# A helical minibinder against a WecB/TagA/CpsF family protein

Target sequence: MEIHEIESTTARHSRSQTSSIWVALETVEIGGHRIVRASRQQLTDAMLTDCKAAKSTMQGNRARLVFDANGHGIALASSDKNYKECIESADIIHADGGFIVTLSRFICKKRILERSATTDLFHDFAKACEENGLSFYLLGGTEDVNRLCSETLARMYPSLRIVGRRNGYFSEEEEPQVVDDINSTSPDVLWIGLGKPKEQAFALRWRNSLNARWAVTCGGCYNYITGHYPRAPKWMQRMNIEWLHRAASNPKHLLWRYLTTSPYALWIIAYYAVRKNRT

Starting binder, 66 residues: MLKLFLKVFKKLGMNEDDLKEFLTELYESFEEFYENVKVDEDDFEELFYDFFDDFFEEMVEKHLNK

A model of the two together, with the target as the first chain:
């Protein structure tokens, strides 16, 4: 009984050399994305288990493609076939945007209970990797923001192994050298902060050549980590409605231009225009 | 995408005045919050979507608590 049970467990563990925890994560489909229902802790545990298994088994595993789902991604999935191919190829898609979690309440039989915002996961993974001797590589952002993010992480997580970093300003012709640089450090977690959809395309293009265990897209995450861009939950408590008076007089601003040119913003404006025509 | 948004609005019972308020608050909140932030042009679209994701979630919770 004991020997038979041990052999069965060992065989299952050997066949599950890629850390079966992330394979077993339940998903729901929202806006063309198969999004895991996993909590931040469950995603962290899946990363740790998979990275540790890779160290013990060694060979030949391609990077896990871990993408974020948000309102931007939904807009892209409806209009960009290359982006849609990327998300269909992903190993894990997590619920980055609050819009995703909210939609799941209304359109899914089993909703997503916990938002897994990429900036929160970045800290969760940093702490877990610090505690377990796993490493980061930081790709993306401007040189100043990338460097400051690395320095900020070193202060917050003094034992975290940041094995390399590279700003995100390079041509497609330079990508082989960027990949070579990443591979020379053999990171456990590669963060790809190139912005949607470029970061997903990069990850998919190089998935079989990257010598990283988890390739995680993170957009502008370094800006949030460094405090360059603040998160905005507190602004909701201090809102006022004087905007209507200002907009009625002369609404020419980057936000207005953005609202009129972005697919997501255009969708909101189209909805408003439809409602206006009813009155 | 539009159909998903319309489904949420309909299930929340929101009318045209609620939509106007939403757009007004979105514009003012975005302008006010990022007034002094230097935004890299390559990051602007993502910054707006990150802002919108947070704003939309809070607006839905605010409306449900009416």
């Amino acid at each position: 009984m004991e020997i038979h049970e041990i052999e069965s467990t060992t065989a299952r563990h050997s066949r599950s050399q890629t850390s079966s925890i992330w394979v077993a994560l339940e998903t729901v489909e929202i806006g063309g994305h198969r999004i895991v229902r996993a909590s931040r802790q469950q995603l962290t545990d899946a990363m740790l288990t998979d990275c540790k298994a890779a160290k013990s088994t060694m060979q030949g595993n391609r990077a896990r493609l871990v993408f974020d789902a948000n309102g931007h991604g939904i807009a892209l999935a409806s209009s960009d076939k290359n982006y849609k191919e990327c998300i269909e190829s992903a190993d894990i898609i997590h619920a980055d945007g609050g819009f995703i979690v909210t939609l799941s309440r209304f359109i899914c039989k089993k909703r997503i209970l916990e938002r897994s915002a990429t900036t929160d996961l970045f800290h969760d993974f940093a702490k877990a990797c610090e505690e377990n001797g796993l490493s980061f590589y930081l790709l993306g952002g401007t040189e100043d923001v990338n460097r400051l993010c690395s320095e900020t992480l070193a202060r917050m997580y003094p034992s975290l192994r940041i094995v390399g970093r590279r700003n995100g300003y390079f041509s497609e012709e330079e990508e082989p050298q960027v990949v070579d640089d990443i591979n020379s450090t053999s990171p456990d977690v590669l963060w790809i902060g190139l912005g949607k959809p470029k970061e997903q395309a990069f990850a998919l293009r190089w998935r079989n050549s990257l010598n990283a265990r988890w390739a995680v897209t993170c957009g502008g995450c370094y800006n949030y980590i460094t405090g360059h861009y603040p998160r905005a939950p507190k602004w909701m408590q201090r809102m006022n409605i004087e905007w209507l008076h200002r907009a009625a007089s002369n609404p020419k601003h980057l936000l207005w231009r953005y609202l009129t040119t972005s697919p997501y913003a255009l969708w909101i404006i189209a909805y408003y225009a439809v409602r206006k025509n009813r009155t | 995408m539009l159909k998903l948004f319309l489904k949420v609005f309909k299930k929340l019972g929101m009318n045209e005045d609620d939509l106007k308020e939403f757009l007004t608050e979105l514009y003012e909140s975005f302008e006010e919050f990022y007034e002094n932030v230097k935004v890299d042009e390559d990051d602007f679209e993502e910054l707006f979507y990150d802002f919108f994701d947070d704003f939309f979630e809070e607006m839905v919770e605010k409306h449900l608590n009416k």

The target is a bacterial polymer biosynthesis protein of the WecB/TagA/CpsF family, from Pseudomonadota. Binder helix 1 starts out against the target's Phe99, Leu103 and Phe106, and helix 2 near its Met239 and Trp243. Helix 3 runs past the target's His72, Arg115, Tyr224 and Tyr229.

All structures and binding effects here come from computation, not measurement. Each mutant is built on the running best, which changes only when a mutant beats it.

## Helices 1 and 3

The first mutant combines p.Phe9His and p.Glu45Ser. Binder Phe9 rests on target Tyr271, while Glu45 hydrogen-bonds to target His72. With the running best as the baseline, the pair lowers predicted affinity. No reliable pose emerges, and either edit could be responsible.

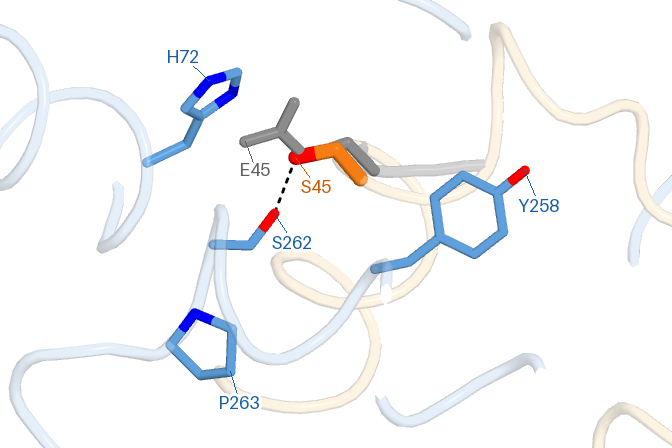
The p.Glu45Ser edit near target His72, with the old side chain gray, the new one orange and target residues blue. These views use one predicted model apiece and draw its polar contacts as dashes; a bond that most other predictions lack is treated as absent in the text.

Next, p.Phe52Lys replaces a ring lying against target Tyr264. Predicted binding is worse than that of the running best. The binder finds no convincing placement, perhaps because a charged lysine suits this aromatic surface poorly.

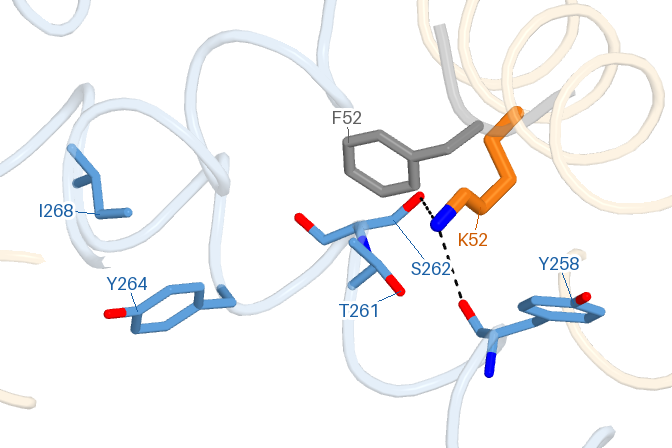
The p.Phe52Lys edit near target Tyr258, Tyr264 and Ile268.

The edit p.Leu4Tyr changes a residue touching target Leu103. It renders the binder more potent in the prediction and joins the running best. As the pose shifts, Tyr4 keeps Leu103 and also reaches target Gly31, Ile74 and Ile107. The larger ring probably covers this hydrophobic patch more fully.

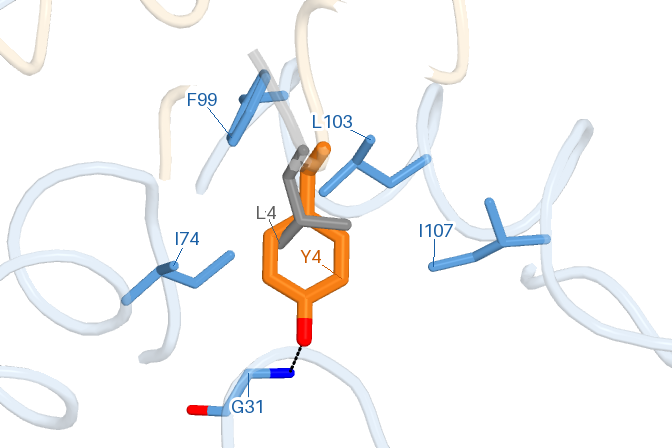
The p.Leu4Tyr edit among target Gly31, Ile74, Leu103 and Ile107.

## Helix 2 and its neighbors

The edit p.Glu32Asp shortens a side chain resting on target Met239. If it is made, binding is likely to be poorer. Asp32 still meets Met239, but the binder moves and its Asp53 leaves target Phe99, which may account for the cost.

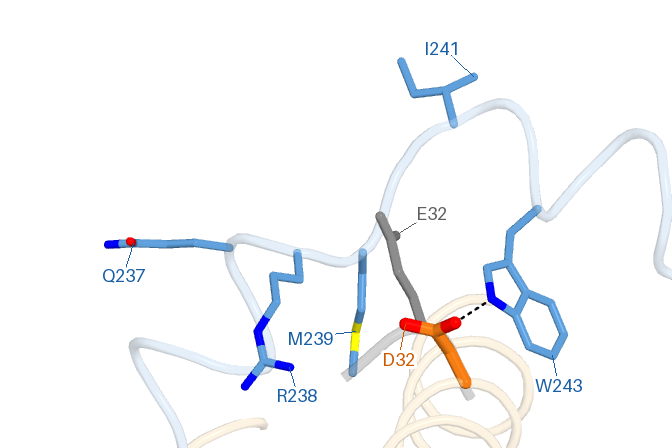
The p.Glu32Asp edit near target Met239 and Trp243.

In the current pose, neither residue changed by p.Glu25Asn and p.Phe44Val has a steady target contact. Together they raise predicted affinity above the baseline, and both carry forward. Asn25 settles against target Trp243, Val44 has no regular partner, and a shift separates binder Asp50 from the like-charged target Asp96. Better packing or less repulsion could explain the gain, but neither edit can claim it alone.

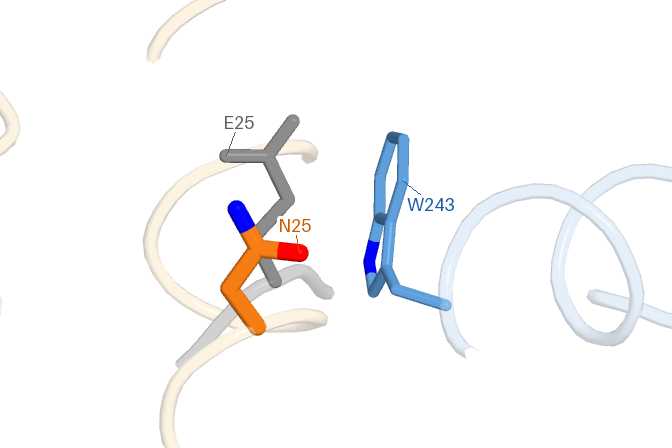
The p.Glu25Asn edit beside target Trp243, with the old binder laid onto the new pose.

## Around target Tyr229

Now p.Tyr27Phe comes with p.Asp43Gly. Binder Tyr27 touches target Tyr258, and Asp43 both packs against and hydrogen-bonds to target Tyr229. Predicted binding is far worse than that of the running best. Phe27 moves to target Ile268, and Gly43 holds no lasting contact. Binder Asp40 and Asp42 also lose hydrogen bonds to target Tyr229 and Tyr169, so a disrupted polar network is a plausible cause.

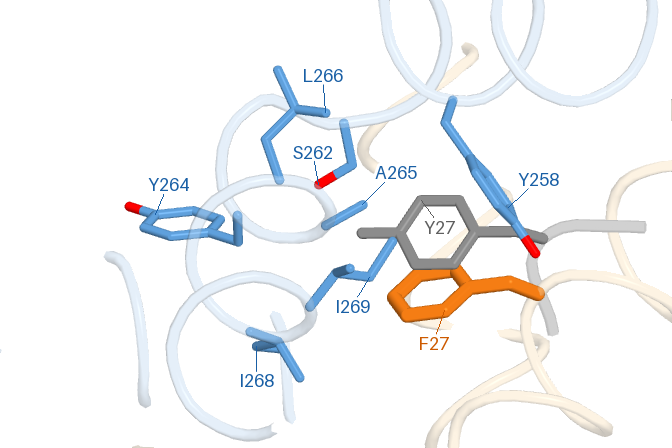
The p.Tyr27Phe edit near target Tyr258 and Ile268.

The next mutant carries p.Asp43Ile, p.Glu46Phe and p.Glu57Arg. Binder Asp43 bonds to target Tyr229, Glu46 to the backbone of target Gly220, and Glu57 forms a salt bridge with target Arg115. The trio renders the binder much less potent in the prediction, with no dependable pose. Every edit removes a carboxylate, and Arg57 could repel Arg115.

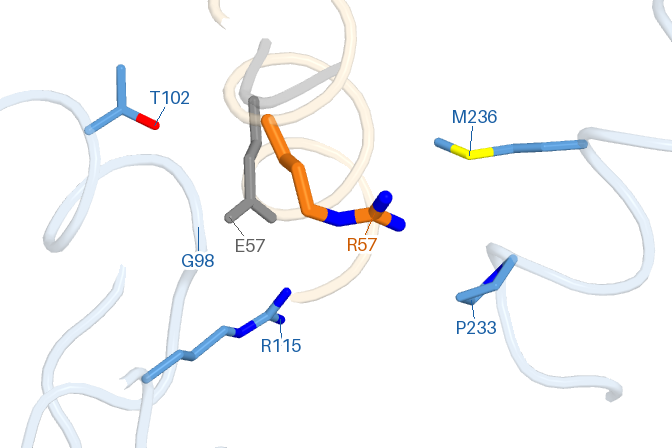
The p.Glu57Arg edit near target Gly98 and Arg115, with the mutant laid onto the earlier design's pose.

Another mutant combines p.Glu21Gly, p.Asp43Tyr and p.Asp50Glu. Binder Glu21 lies on target Trp243, while Asp43 and Asp50 bond to target Tyr229 and Tyr224. If these edits are made, binding is likely to be far poorer. The pose becomes uncertain. Disturbed hydrogen bonds or a helix loosened by glycine could each contribute.

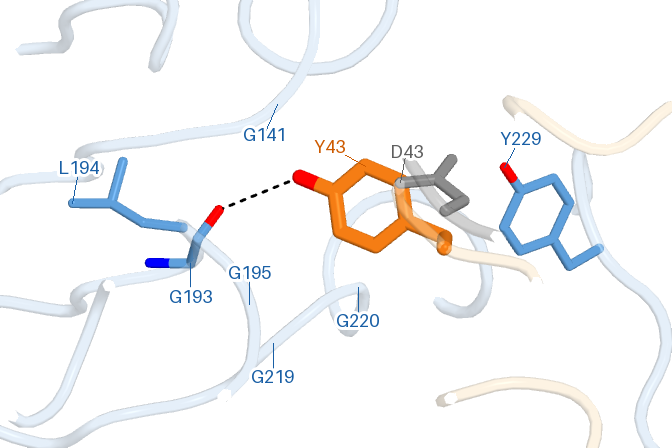
The p.Asp43Tyr edit near target Gly219, Gly220 and Tyr229.

## The target's Trp235 to Met239 stretch

The edit p.Phe51Ala removes a ring that sits on target Trp235. Against the running best, it lowers predicted affinity. Ala51 still touches Trp235, and the shifted binder gains a salt bridge from its Glu32 to target Arg246. A methyl group probably buries too little of the tryptophan.

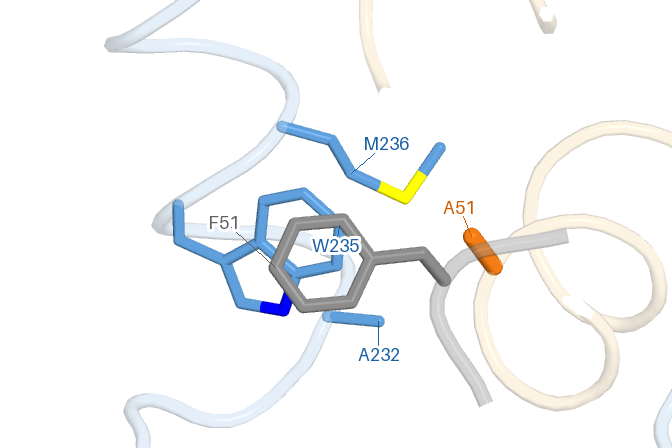
The p.Phe51Ala edit near target Ala232, Trp235 and Met236.

With p.Glu32Tyr, the outgoing glutamate only grazes target Met239 and Arg246. Predicted binding falls below that of the running best. Tyr32 meets target Met236, but despite some gains elsewhere, binder Val37 leaves target Tyr229 and Phe51 leaves Trp235. Both replacements at position 32 move the binder, suggesting that glutamate helps preserve its seating.

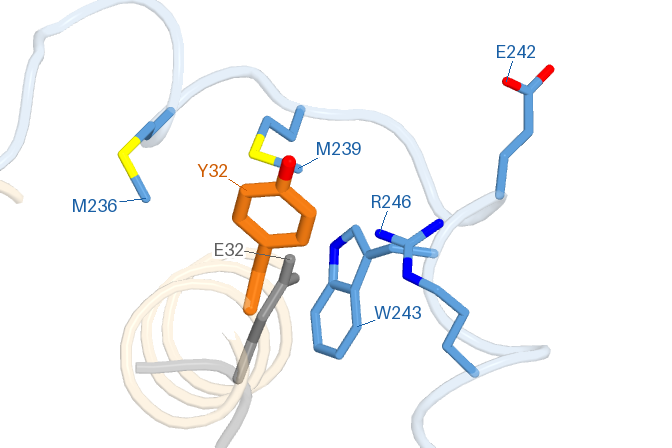
The p.Glu32Tyr edit near target Met236, Met239 and Arg246.

## The target's Ile74 and Phe99 surface

Next come p.Met1Ile and p.Glu57Ser. Binder Met1 touches target Gly71, Ile74 and Phe99, and Glu57 pairs with target Arg115. The edits render the binder less potent in the prediction. Ile1 keeps the same partners, while Ser57 hydrogen-bonds to target Thr102 and the backbone of Gly98 and Phe99. These bonds may not repay the lost salt bridge, though Ile1 could share the blame.

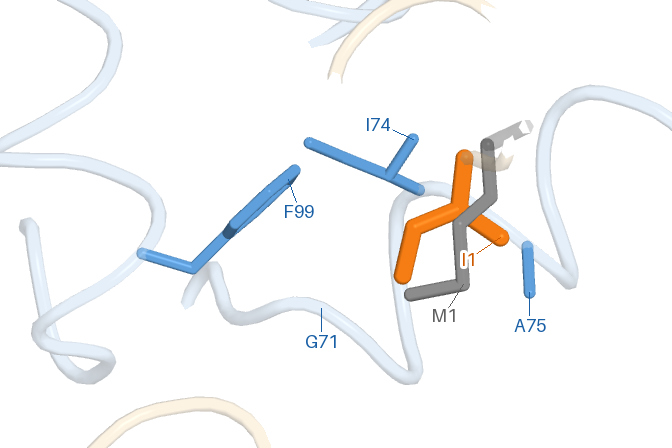
The p.Met1Ile edit near target Gly71, Ile74 and Phe99.

The following mutant pairs p.Tyr4Arg with p.Lys38Arg. Binder Tyr4 fills its hydrophobic patch and here also bonds to the backbone of target Gly31, whereas Lys38 just brushes target His228 and Tyr229. With both edits, binding is likely to be far poorer. No credible pose appears, and placing a charge in the patch seems the likelier cause.

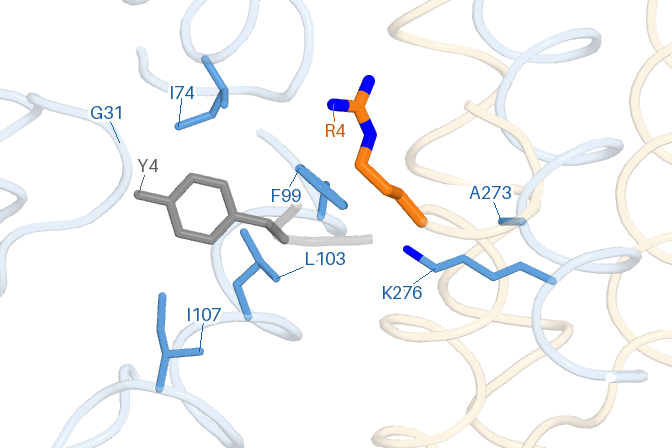
The p.Tyr4Arg edit near target Gly31, Ile74, Leu103 and Ile107, with the mutant laid onto the earlier design's pose.

## Along helices 2 and 3

The edits p.Phe33Met, p.Asp40Ile and p.Phe51Ile arrive together. Binder Phe33 rests on target Pro230, Asp40 makes a backbone hydrogen bond to target Tyr229, and Phe51 covers target Trp235. They lower predicted affinity far below the baseline. Yet those contacts survive the shift, with Met33 adding target Trp235 and Ile40 adding target Thr142. The contacts do not explain the drop, although losing aromatic bulk at 51 would fit the alanine result.

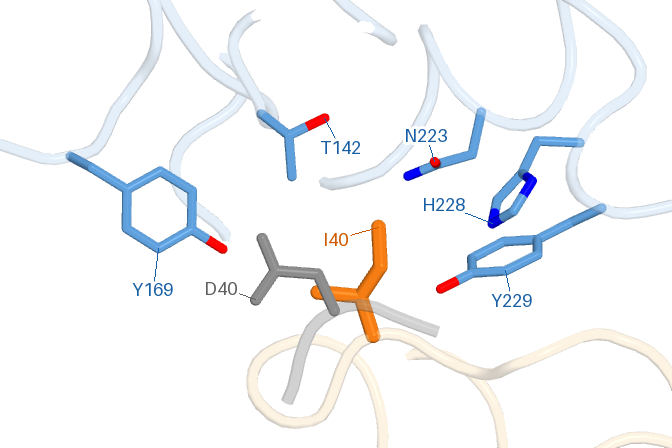
The p.Asp40Ile edit near target Thr142, Tyr169 and Tyr229.

Then come p.Tyr27Ala, p.Glu28Ile and p.Tyr49Phe. Binder Tyr27 touches target Tyr258, Glu28 skims target Trp243, and Tyr49 lies against target Gly71, His72, Ala75 and Tyr264. Predicted binding is about equal to that of the running best, which stays in place. Ala27 loses its contact, Ile28 packs against Trp243, and Phe49 gives up only Tyr264. Gains and losses may cancel.

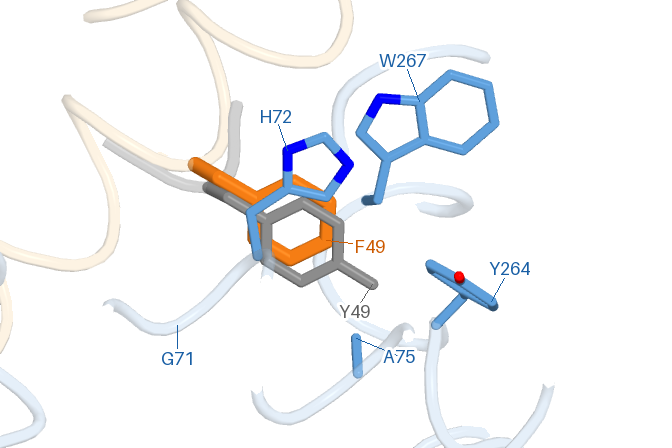
The p.Tyr49Phe edit near target Gly71, His72, Ala75 and Tyr264.

On its own, p.Asp43Ile replaces the hydrogen-bonding partner of target Tyr229. It renders the binder much less potent in the prediction and leaves no reliable pose. Glycine, tyrosine and isoleucine here all accompany large losses, suggesting that this spot needs the short carboxylate.

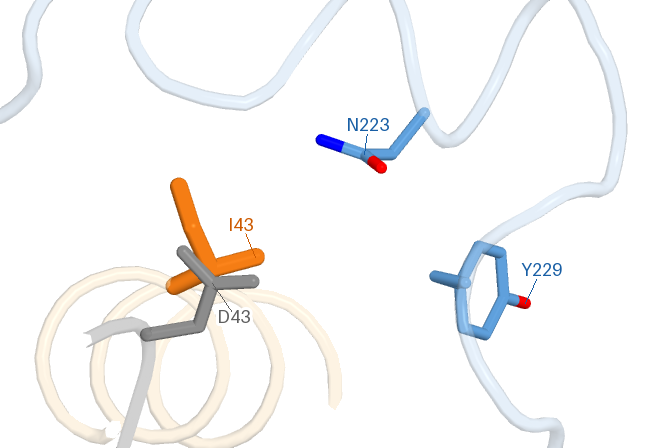
The p.Asp43Ile edit near target Asn223 and Tyr229.

## The target's Phe99 to Phe106 helix

The next mutant joins p.Phe5Ile, p.Leu23Phe and p.Tyr49Phe. Binder Phe5 hardly reaches target Phe99, Leu23 has no steady partner, and Tyr49 sits by target His72 and Tyr264. If these edits are made, binding is likely to be better, and all three enter the running best. Ile5 packs against Phe99, Phe23 makes no consistent contact, and Phe49 again drops Tyr264. The shift also brings binder Asp53 onto target Asn70. A closer fit around Phe99 may help, but no edit is isolated.

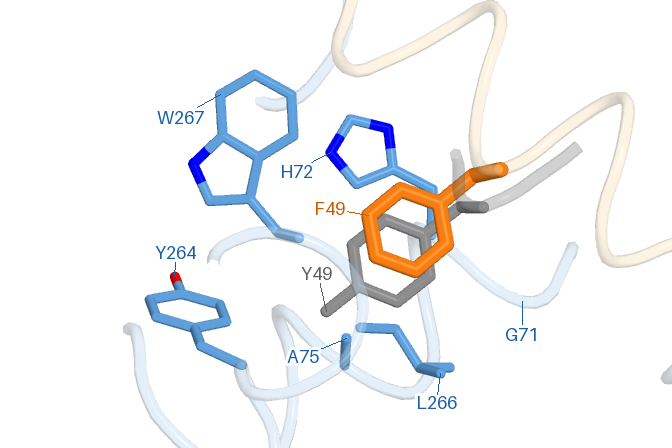
The p.Tyr49Phe edit near target Gly71, His72, Ala75 and Tyr264.

Another mutant combines p.Phe23Glu and p.Val60Arg. Binder Phe23 has no regular target contact, while Val60 nestles against target Thr102 and Phe106. The pair lowers predicted affinity far below the baseline, with no trustworthy pose. Arg60 may fit badly beside target Arg105, or Glu23 may unsettle the binder's fold.

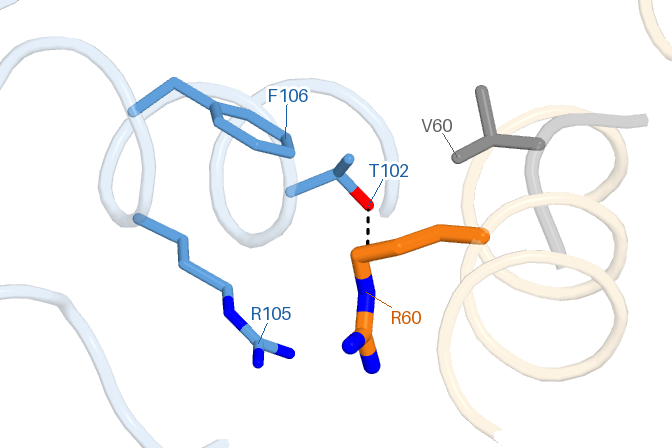
The p.Val60Arg edit near target Thr102, Arg105 and Phe106.

## What this target wants

The overall best carries p.Leu4Tyr, p.Phe5Ile, p.Leu23Phe, p.Glu25Asn, p.Phe44Val and p.Tyr49Phe. It is predicted to bind far better than the start, with a confidently modelled interface.

Final binder: MLKYILKVFKKLGMNEDDLKEFFTNLYESFEEFYENVKVDEDDVEELFFDFFDDFFEEMVEKHLNK

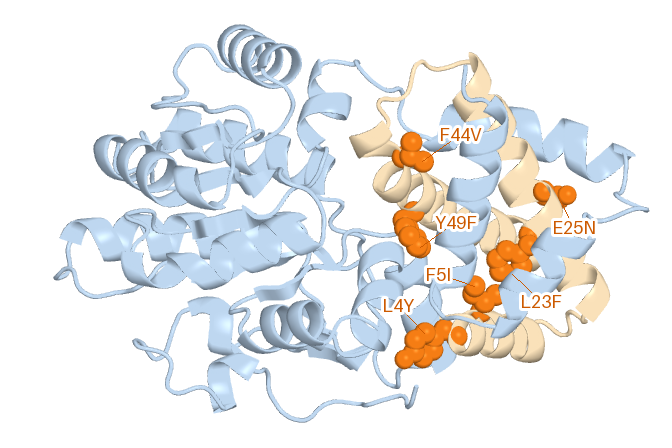
The final complex, with the target pale blue, the binder pale orange and side chains that differ from the start as orange spheres.

The predictions favor hydrophobic packing around an acidic helix 3. Single edits support tyrosine at binder position 4 against target Ile74, Leu103 and Ile107, and aspartate at 43 for target Tyr229. They also support phenylalanine at 51 and 52, which finally rest on target Trp235 and Phe99, and glutamate at 32 beside target Met239.

Combined edits give weaker support to binder Ile5 on target Phe99, Asn25 on Trp243 and Val60 on Phe106. They likewise favor keeping binder Glu46, Asp50 and Glu57 for target Gly220, Tyr224 and Arg115.

The predictions argue against putting charges into hydrophobic patches, shrinking Phe51 or replacing Asp43. Extra contacts alone are a poor guide, since several mutants gain them and are still predicted to bind less well.